Biochemist: The starting design is an antibody Fv against an XdhC family protein, possibly a single domain of it, from a Thermoanaerobaculia bacterium.

Target: MTETVDSLLAASAAEGETVALATVVAGPGTGSRLLVWPAGHTFGDLGWPRLNQRVALYAEQMFDRGAGAPLIKRFAVPGAAEAEVRIDFLSGTAR

Starting Fv: VH: EVQLQQSGAELVKPGASVKISCKASGYDFEYSAINWVKQSRGKSLEWIGYIDFLDGETNYNQRFKGKATLTVDKSSSTAYIQLNSLTSEDSAVYYCARSRSNNPRLFRYWGQGTSVTVSS VL: DIVMTQTTSSLSASLGDRVTISCRASQDIEEGLNWYQQKPDGTVKLLLYYASDLISGVPSRFSGSGSGTDYSLTISNLEPEDIATYYCQQGEELPVTFGGGTKLEIK

The two are predicted to dock like this:
Amino acid sequence: MTETVDSLLAASAAEGETVALATVVAGPGTGSRLLVWPAGHTFGDLGWPRLNQRVALYAEQMFDRGAGAPLIKRFAVPGAAEAEVRIDFLSGTAR
Amino acid sequence: EVQLQQSGAELVKPGASVKISCKASGYDFEYSAINWVKQSRGKSLEWIGYIDFLDGETNYNQRFKGKATLTVDKSSSTAYIQLNSLTSEDSAVYYCARSRSNNPRLFRYWGQGTSVTVSS
Amino acid sequence: DIVMTQTTSSLSASLGDRVTISCRASQDIEEGLNWYQQKPDGTVKLLLYYASDLISGVPSRFSGSGSGTDYSLTISNLEPEDIATYYCQQGEELPVTFGGGTKLEIK
Repeated sequence: MTETVDSLLAASAAEGETVALATVVAGPGTGSRLLVWPAGHTFGDLGWPRLNQRVALYAEQMFDRGAGAPLIKRFAVPGAAEAEVRIDFLSGTAR
Repeated sequence: EVQLQQSGAELVKPGASVKISCKASGYDFEYSAINWVKQSRGKSLEWIGYIDFLDGETNYNQRFKGKATLTVDKSSSTAYIQLNSLTSEDSAVYYCARSRSNNPRLFRYWGQGTSVTVSS
Repeated sequence: DIVMTQTTSSLSASLGDRVTISCRASQDIEEGLNWYQQKPDGTVKLLLYYASDLISGVPSRFSGSGSGTDYSLTISNLEPEDIATYYCQQGEELPVTFGGGTKLEIK
């Protein structure tokens, strides 16, 4: 399998697709990444199914509002902890 | 924006069947699930089941197996519920609601509801 | 099945008030709790998901809290458009179940 977060980002950029990239930047799961497309599918894993779902739905809402600057949002995760997730909204450059 | 448009009200006799449509429009129909919810007069909301828009897979509340059949037509972006062998207990407003396929239990967008009245 | 209980079926408040609507699950639902608003005309909208995450476009005077089996929806600075019935809903396991609803009226 050759699909990775980086390869899919490159493919989306090449095709001019909009995609969100979520990255855990602090707390449990730091370094984990998730891609979210406006069509509703995802690729990757932030460490918990519920975290993946919450982040994906948050990104979907931001797509609906015309996604803006990168943001950081905190999410509760198991063990009374929080994960800080940076979400970047990327547009393709294939034009 | 995502919109769900349901077919109009139905007045039917006991023993009949009815088919309600729910047409989806807007950005995001790939990877969607359509849920159906029943609300009898003066009562809470009751989940009937969902159907995955892409592959047609269904999951039913056991209480509605045999009563309800869920289908989709991908070419027209329309989901359907068929209710069979109607009785007065089936009189209700029926809603469709859209979820993401990876979270089919969160009802992000709702149709306007379709009133079904079963009278003798 | 997970039973969702909203013990207050009807609630009357004045404009500008802060109201809290309670919801209890028969077992731990790990914050897999959503809140819906049903207007008198039958229109249903999702307000909050995962107990406290606000849907885009919903006014910030709406907030949610809770964990385990006990959850609440708070509306601060009550406005006329908040006249509605509020339902909690668990999505932690199938079948999906809803609370009985809390009808909010402005006196």

How does it sit?

Structural biologist: It lies along a helix and reaches a neighbouring loop and strand. All structures and binding effects here are predictions from computed interfaces, not measurements. Numbering is sequential along each chain, with H: for heavy, L: for light and no prefix for the target.

On the helix, L:E30 and L:E92 pair with R50, L:D53 with R54, and H:R98 and H:R100 with E60. H:L106 and L:Y49 cover L57, while H:Y31 rests on A39, G40 and H41.

Biochemist: What does H:Y31D/H:Y109L do?

Structural biologist: The modelled interaction gets weaker. Aspartate replaces the CDR-H1 ring lying over A39 to H41, and leucine cannot keep the CDR-H3 hydrogen bond to D64. The mutant has no reliable placement, and either loss could matter.

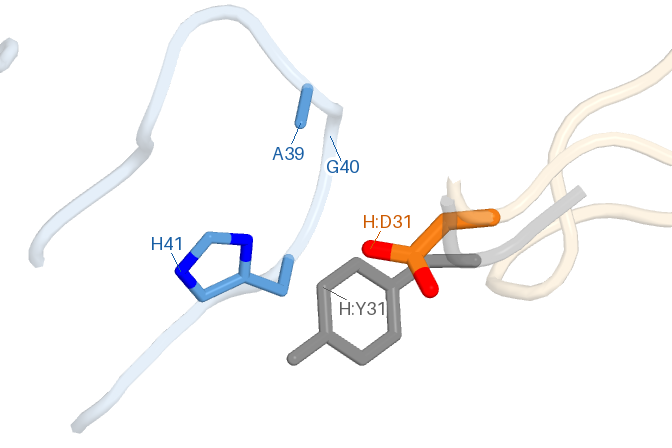
H:Y31D beside A39, G40 and H41, with the old side chain gray, the new one orange and target residues blue. Only one of the repeated predictions is pictured each time, with dashes for its possible hydrogen bonds; only those that persist from model to model count as bonds in the text.

Biochemist: And H:Y31Q/H:R98Y?

Structural biologist: Again the predicted interaction weakens. Glutamine lacks the ring's flat surface, and tyrosine lacks the charge that pairs H:R98 with E60. The pose is uncertain, so new contacts can't be read.

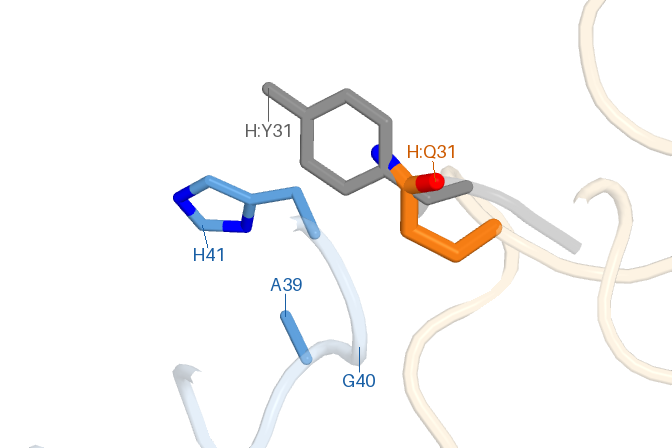
H:Y31Q with A39, G40 and H41.

Biochemist: What about H:L106G/L:Y49H?

Structural biologist: That gives a much weaker modelled interaction. Both original residues cover L57, and the framework tyrosine also hydrogen-bonds to Q61. No dependable pose emerges, plausibly because the smaller replacements leave this hydrophobic spot exposed.

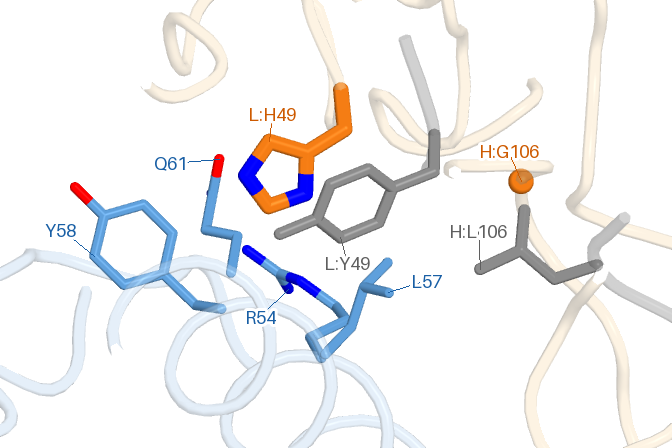
H:L106G/L:Y49H near R54, L57, Y58 and Q61.

Biochemist: How does H:E30D/L:D53N fare?

Structural biologist: Predicted binding weakens sharply, with no settled pose. H:E30 has no lasting target contact, whereas L:D53 in CDR-L2 forms a salt bridge with R54. Neutralizing it is the likelier cause, though the pair isn't separated.

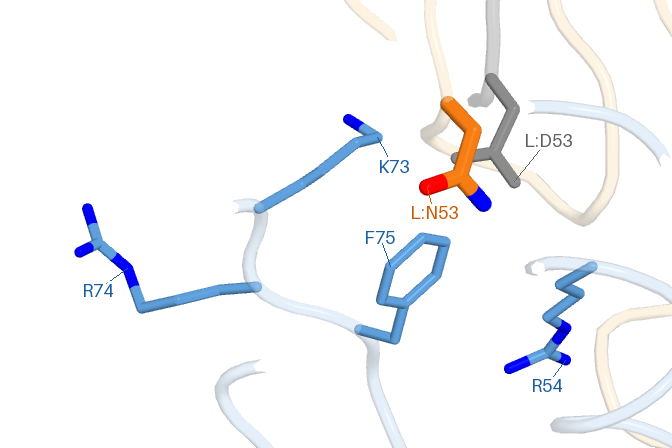
L:D53N with R54, K73, R74 and F75.

Biochemist: What happens with L:I55M/L:S56P?

Structural biologist: The modelled interaction becomes far weaker, and the placement unreliable. L:I55 only grazes Q61, but L:S56 hydrogen-bonds to Q61 through its backbone, and also to R65. Proline has neither an amide hydrogen nor a hydroxyl, which could explain it.

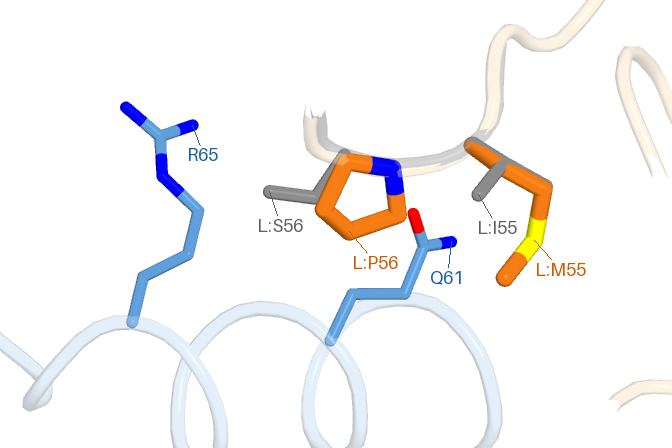
L:I55M/L:S56P laid onto the earlier pose, beside Q61 and R65.

Biochemist: And H:D28G/L:L54R?

Structural biologist: The predicted interaction is about unchanged, so the starting design remains the running best. Glycine loosens the CDR-H1 contact with A39, and arginine brushes Q61 just as leucine does. Both positions look peripheral.

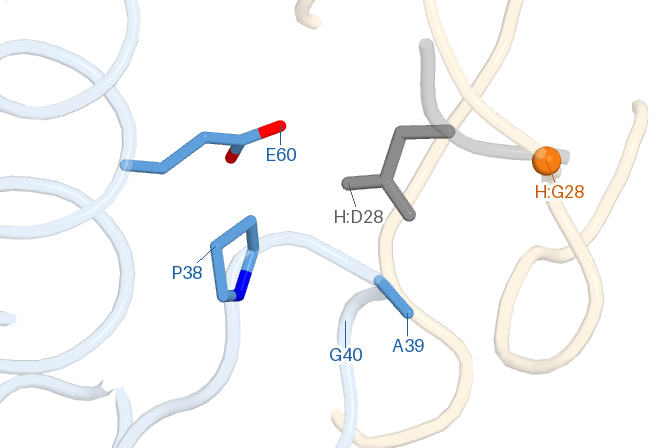
H:D28G near P38, A39, G40 and E60.

Biochemist: What comes of H:N102Y/L:I55M?

Structural biologist: The modelled interaction gets much stronger, and this becomes the running best. H:N102 in CDR-H3 offers just a backbone hydrogen bond to Q53; tyrosine lies against A56, L57 and E60 and hydrogen-bonds to E60. Methionine goes beyond isoleucine's light touch to nestle against L57 and Q61. Both plausibly help by burying more helix surface.

Nearby, H:R100 trades its G40 contacts for hydrogen bonds to the P38 and A39 backbone, and H:S101 bonds to the G40 backbone. Methionine's presence here also points to proline as the earlier problem.

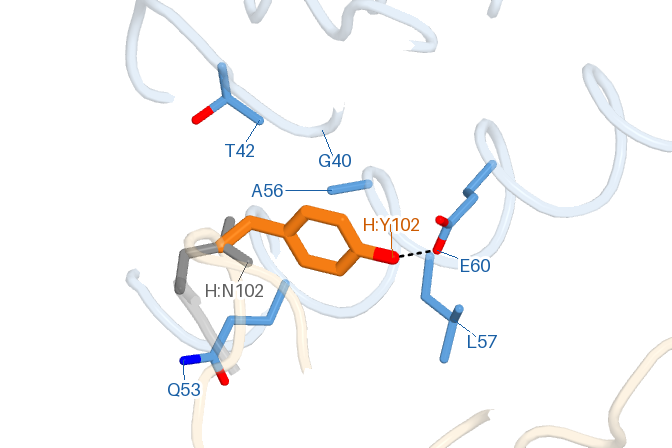
H:N102Y among G40, T42, Q53, A56, L57 and E60.

Biochemist: On that background, what does L:G32N/L:S56E do?

Structural biologist: Predicted strength stays about level, and neither mutation is kept. Asparagine loses glycine's faint CDR-L1 contact with R50. Glutamate keeps the backbone bond to Q61, hydrogen-bonds to Y58, and lies against M62 and R65. The pose shifts: H:R100 gains a salt bridge with D64, while H:R98 loses E60 and H:Y31 slides toward P38. Gains and losses seem to cancel.

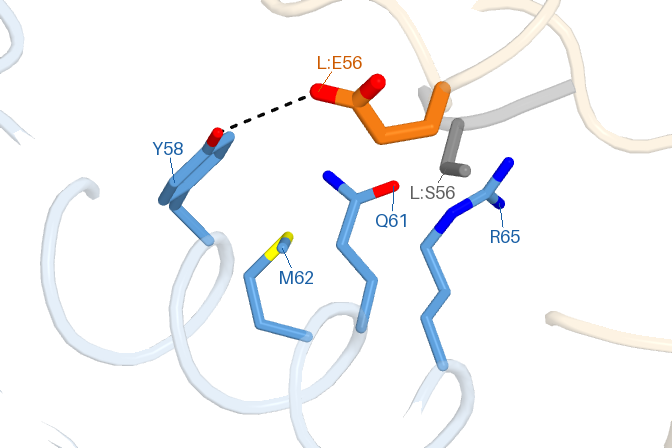
L:S56E with Y58, Q61, M62 and R65.

Biochemist: And H:L106F/L:Y50Q?

Structural biologist: The computed interaction is much weaker, without a trustworthy pose. Phenylalanine may be too bulky for leucine's place on L57, and glutamine removes a CDR-L2 ring that lies against R50 and R54.

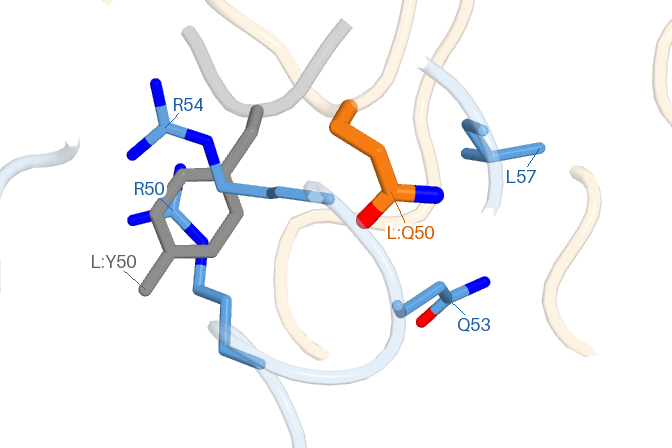
L:Y50Q near R50, Q53, R54 and L57.

Biochemist: What about H:R108K/L:S52G?

Structural biologist: It greatly weakens the modelled interaction. In the running best, H:R108 of CDR-H3 bridges both E60 and D64 and touches Q61; lysine keeps only D64. Glycine drops a marginal R54 contact, and L:M55 leaves L57. Arginine's broad guanidinium group probably spans two acids better than a single amine can.

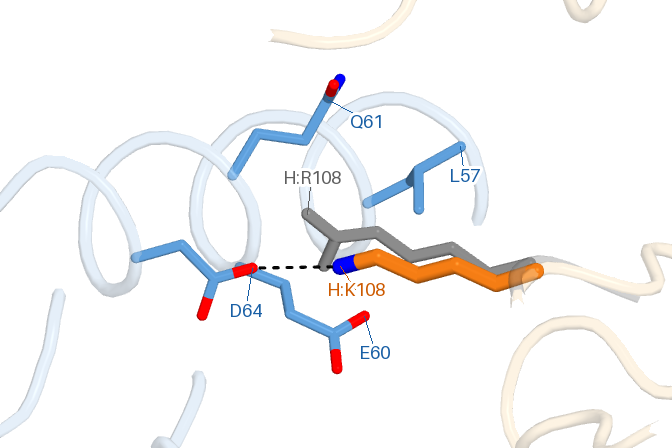
H:R108K with L57, E60, Q61 and D64.

Biochemist: How does H:R98Y/H:S101I compare?

Structural biologist: Here the predicted interaction is far weaker. The E60 salt bridge and serine's bond to the G40 backbone disappear, and neither replacement holds a target contact. H:Y31 also leaves G40 and H41. New contacts from H:R100 and H:Y102 apparently don't compensate.

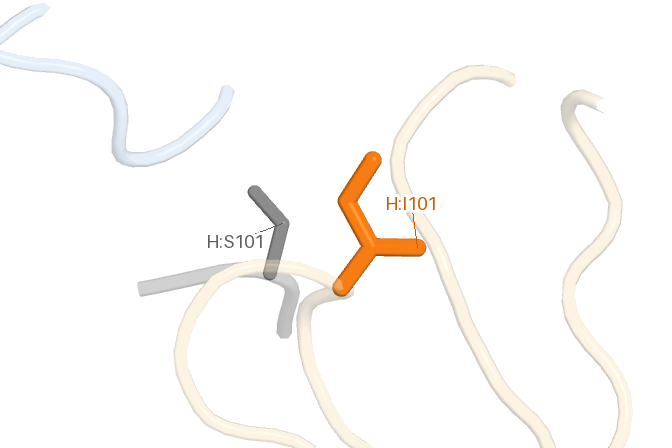
H:S101I, with the old binder laid onto the new pose and no target residue close enough to draw.

Biochemist: And H:Y27L/L:D53K?

Structural biologist: Modelled binding gets much weaker, and the pose is unresolved. Leucine gives up the hydrogen bond from H:Y27 in CDR-H1 to the P38 backbone. Lysine puts a positive charge where aspartate pairs with R54, so repulsion is plausible.

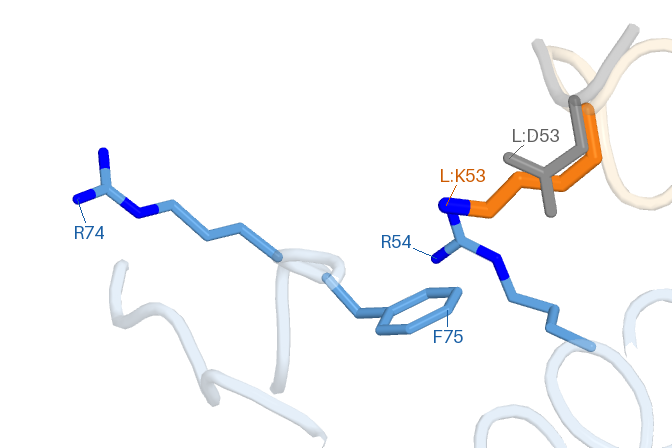
L:D53K laid onto the earlier pose, near R54, R74 and F75.

Biochemist: What does H:Y27N/L:E92N give?

Structural biologist: A stronger modelled interaction, and a new running best. H:N27 lets go of P38, and L:N92 in CDR-L3 swaps a salt bridge with R50 for a hydrogen bond. H:R100 and H:Y102 settle against G40, H:R108 moves from Q61 to L57, and H:Y109 loses D64. These contacts don't clearly explain the gain, but the dispensable H:Y27 casts further suspicion on L:D53K.

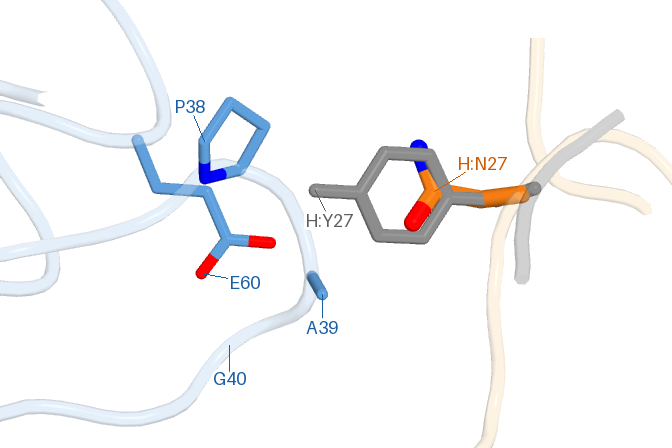
H:Y27N near P38, A39, G40 and E60.

Biochemist: From there, what about H:Y31I/L:Y49I?

Structural biologist: The predicted interaction weakens greatly, leaving no clear pose. One ring is removed from A39 to H41, the other from L57, along with its hydrogen bond to Q61. Hydrophobicity alone seems insufficient at one or both sites.

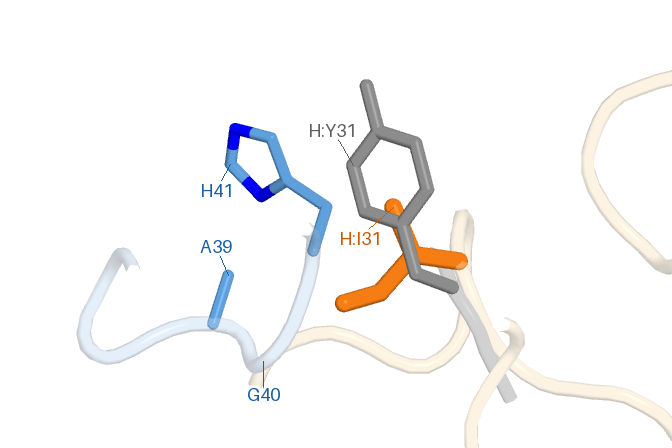
H:Y31I with A39, G40 and H41.

Biochemist: And H:R100D/L:G32Q?

Structural biologist: The mutant's modelled interaction is far weaker, its placement doubtful. H:R100 links the P38 and A39 backbone to E60, which aspartate would be expected to repel. Glutamine also adds bulk where glycine skims R50.

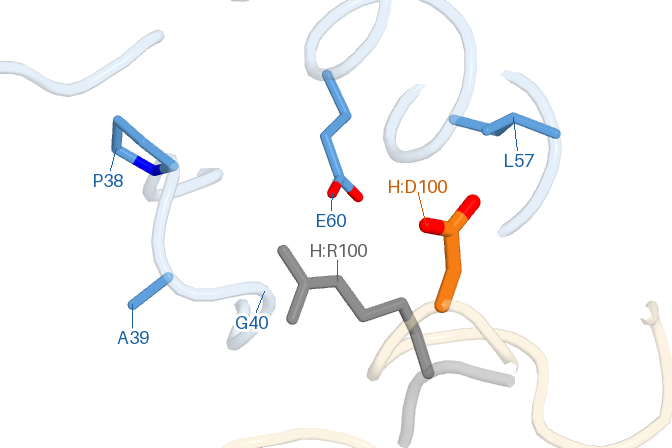
H:R100D laid onto the earlier pose, near P38, A39, G40, L57 and E60.

Biochemist: What happens with H:R100Y/L:E30I?

Structural biologist: Predicted binding is much weaker. Tyrosine contacts A39 and G40 and hydrogen-bonds to E60, but loses arginine's salt bridge and backbone bonds. H:Y102 loses its E60 bond, and H:R108 loses L57 and D64. Isoleucine engages R50 more than glutamate's glancing contact does, so the disrupted CDR-H3 network is the likelier cause.

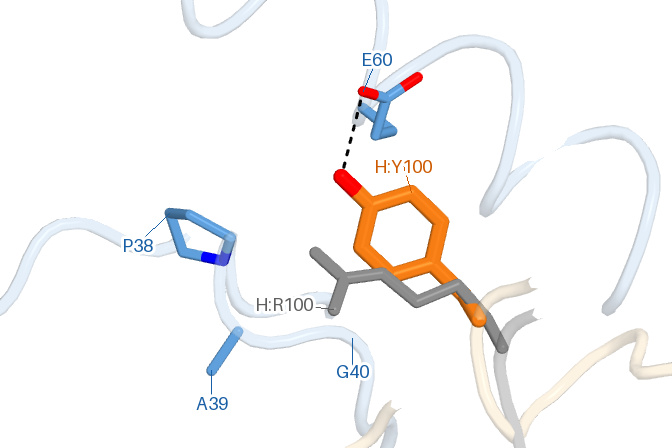
H:R100Y with P38, A39, G40 and E60.

Biochemist: And H:R100I/H:R108G?

Structural biologist: The modelled interaction again gets far weaker, with no credible pose. Two positive charges facing the E60 and D64 patch vanish, and neither replacement has a side chain that can hydrogen-bond.

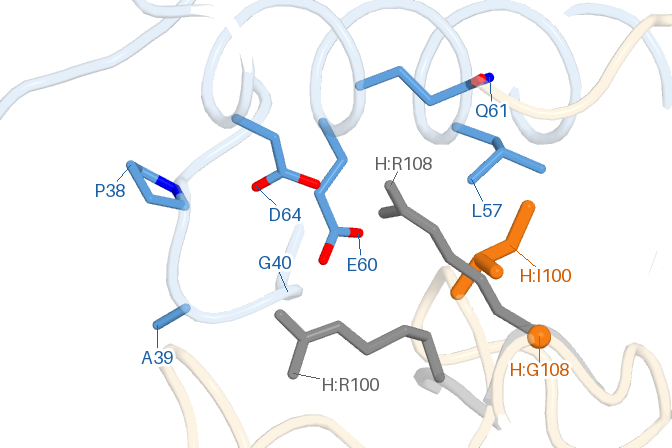
H:R100I/H:R108G laid onto the earlier pose, near P38, A39, G40, L57, E60, Q61 and D64.

Biochemist: What does H:S101E/L:G32A do?

Structural biologist: It strengthens the modelled interaction and becomes the running best. Serine by now only brushes G40, and glutamate makes no lasting contact; alanine skims R50 as glycine does. H:Y109 regains D64, but L:I29 loses a backbone bond to R50, and H:R105 approaches R50 despite their like charges. The contacts leave this gain largely unexplained.

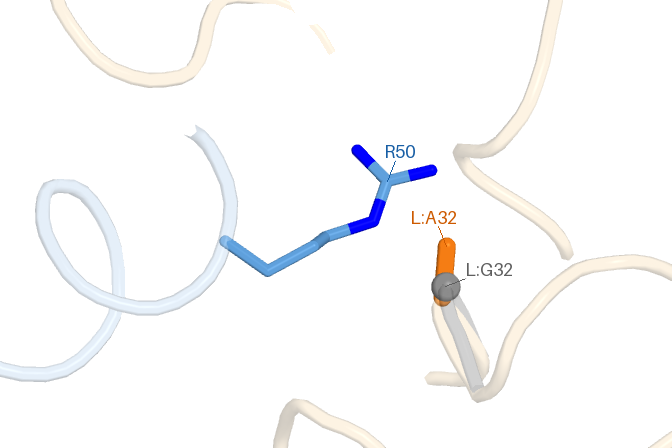
L:G32A beside R50.

Biochemist: Which design is best overall?

Structural biologist: That one, carrying H:Y27N/H:S101E/H:N102Y/L:G32A/L:I55M/L:E92N. Its modelled interaction is much stronger than the starting design's, and its interface is confidently predicted.

Final Fv: VH: EVQLQQSGAELVKPGASVKISCKASGNDFEYSAINWVKQSRGKSLEWIGYIDFLDGETNYNQRFKGKATLTVDKSSSTAYIQLNSLTSEDSAVYYCARSREYNPRLFRYWGQGTSVTVSS VL: DIVMTQTTSSLSASLGDRVTISCRASQDIEEALNWYQQKPDGTVKLLLYYASDLMSGVPSRFSGSGSGTDYSLTISNLEPEDIATYYCQQGNELPVTFGGGTKLEIK

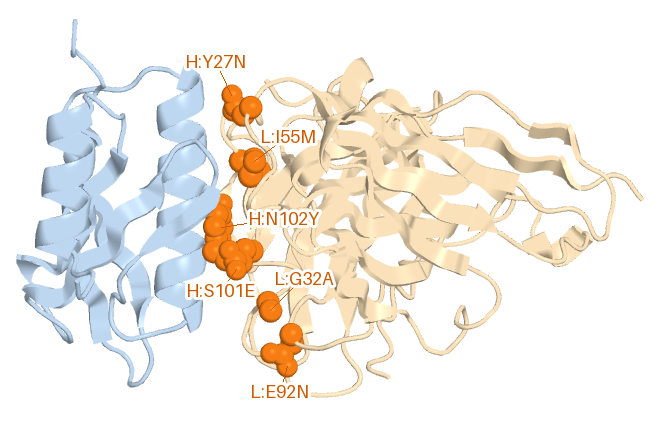
The final complex, with the target pale blue, the binder pale orange and side chains that differ from the start as orange spheres.

Biochemist: So what does this target want from a binder?

Structural biologist: The predictions favor enclosing L57 with aromatic and aliphatic side chains: H:Y102, H:L106, L:Y49 and L:M55. They favor complementary charges on either side, with H:R100 facing E60 and the target loop's backbone, H:R108 facing D64, and L:D53 facing R54. Tyrosine suits H:31, over A39 to H41, and L:50, against R50 and R54. A neutral hydrogen-bonding partner for R50 suffices at L:92.

They disfavor replacing those arginines, even with lysine at H:108, removing the charge at L:53, losing those rings, resizing H:L106, or putting proline at L:56, whose backbone holds Q61. Since mutations come in pairs, each single-position preference remains an inference.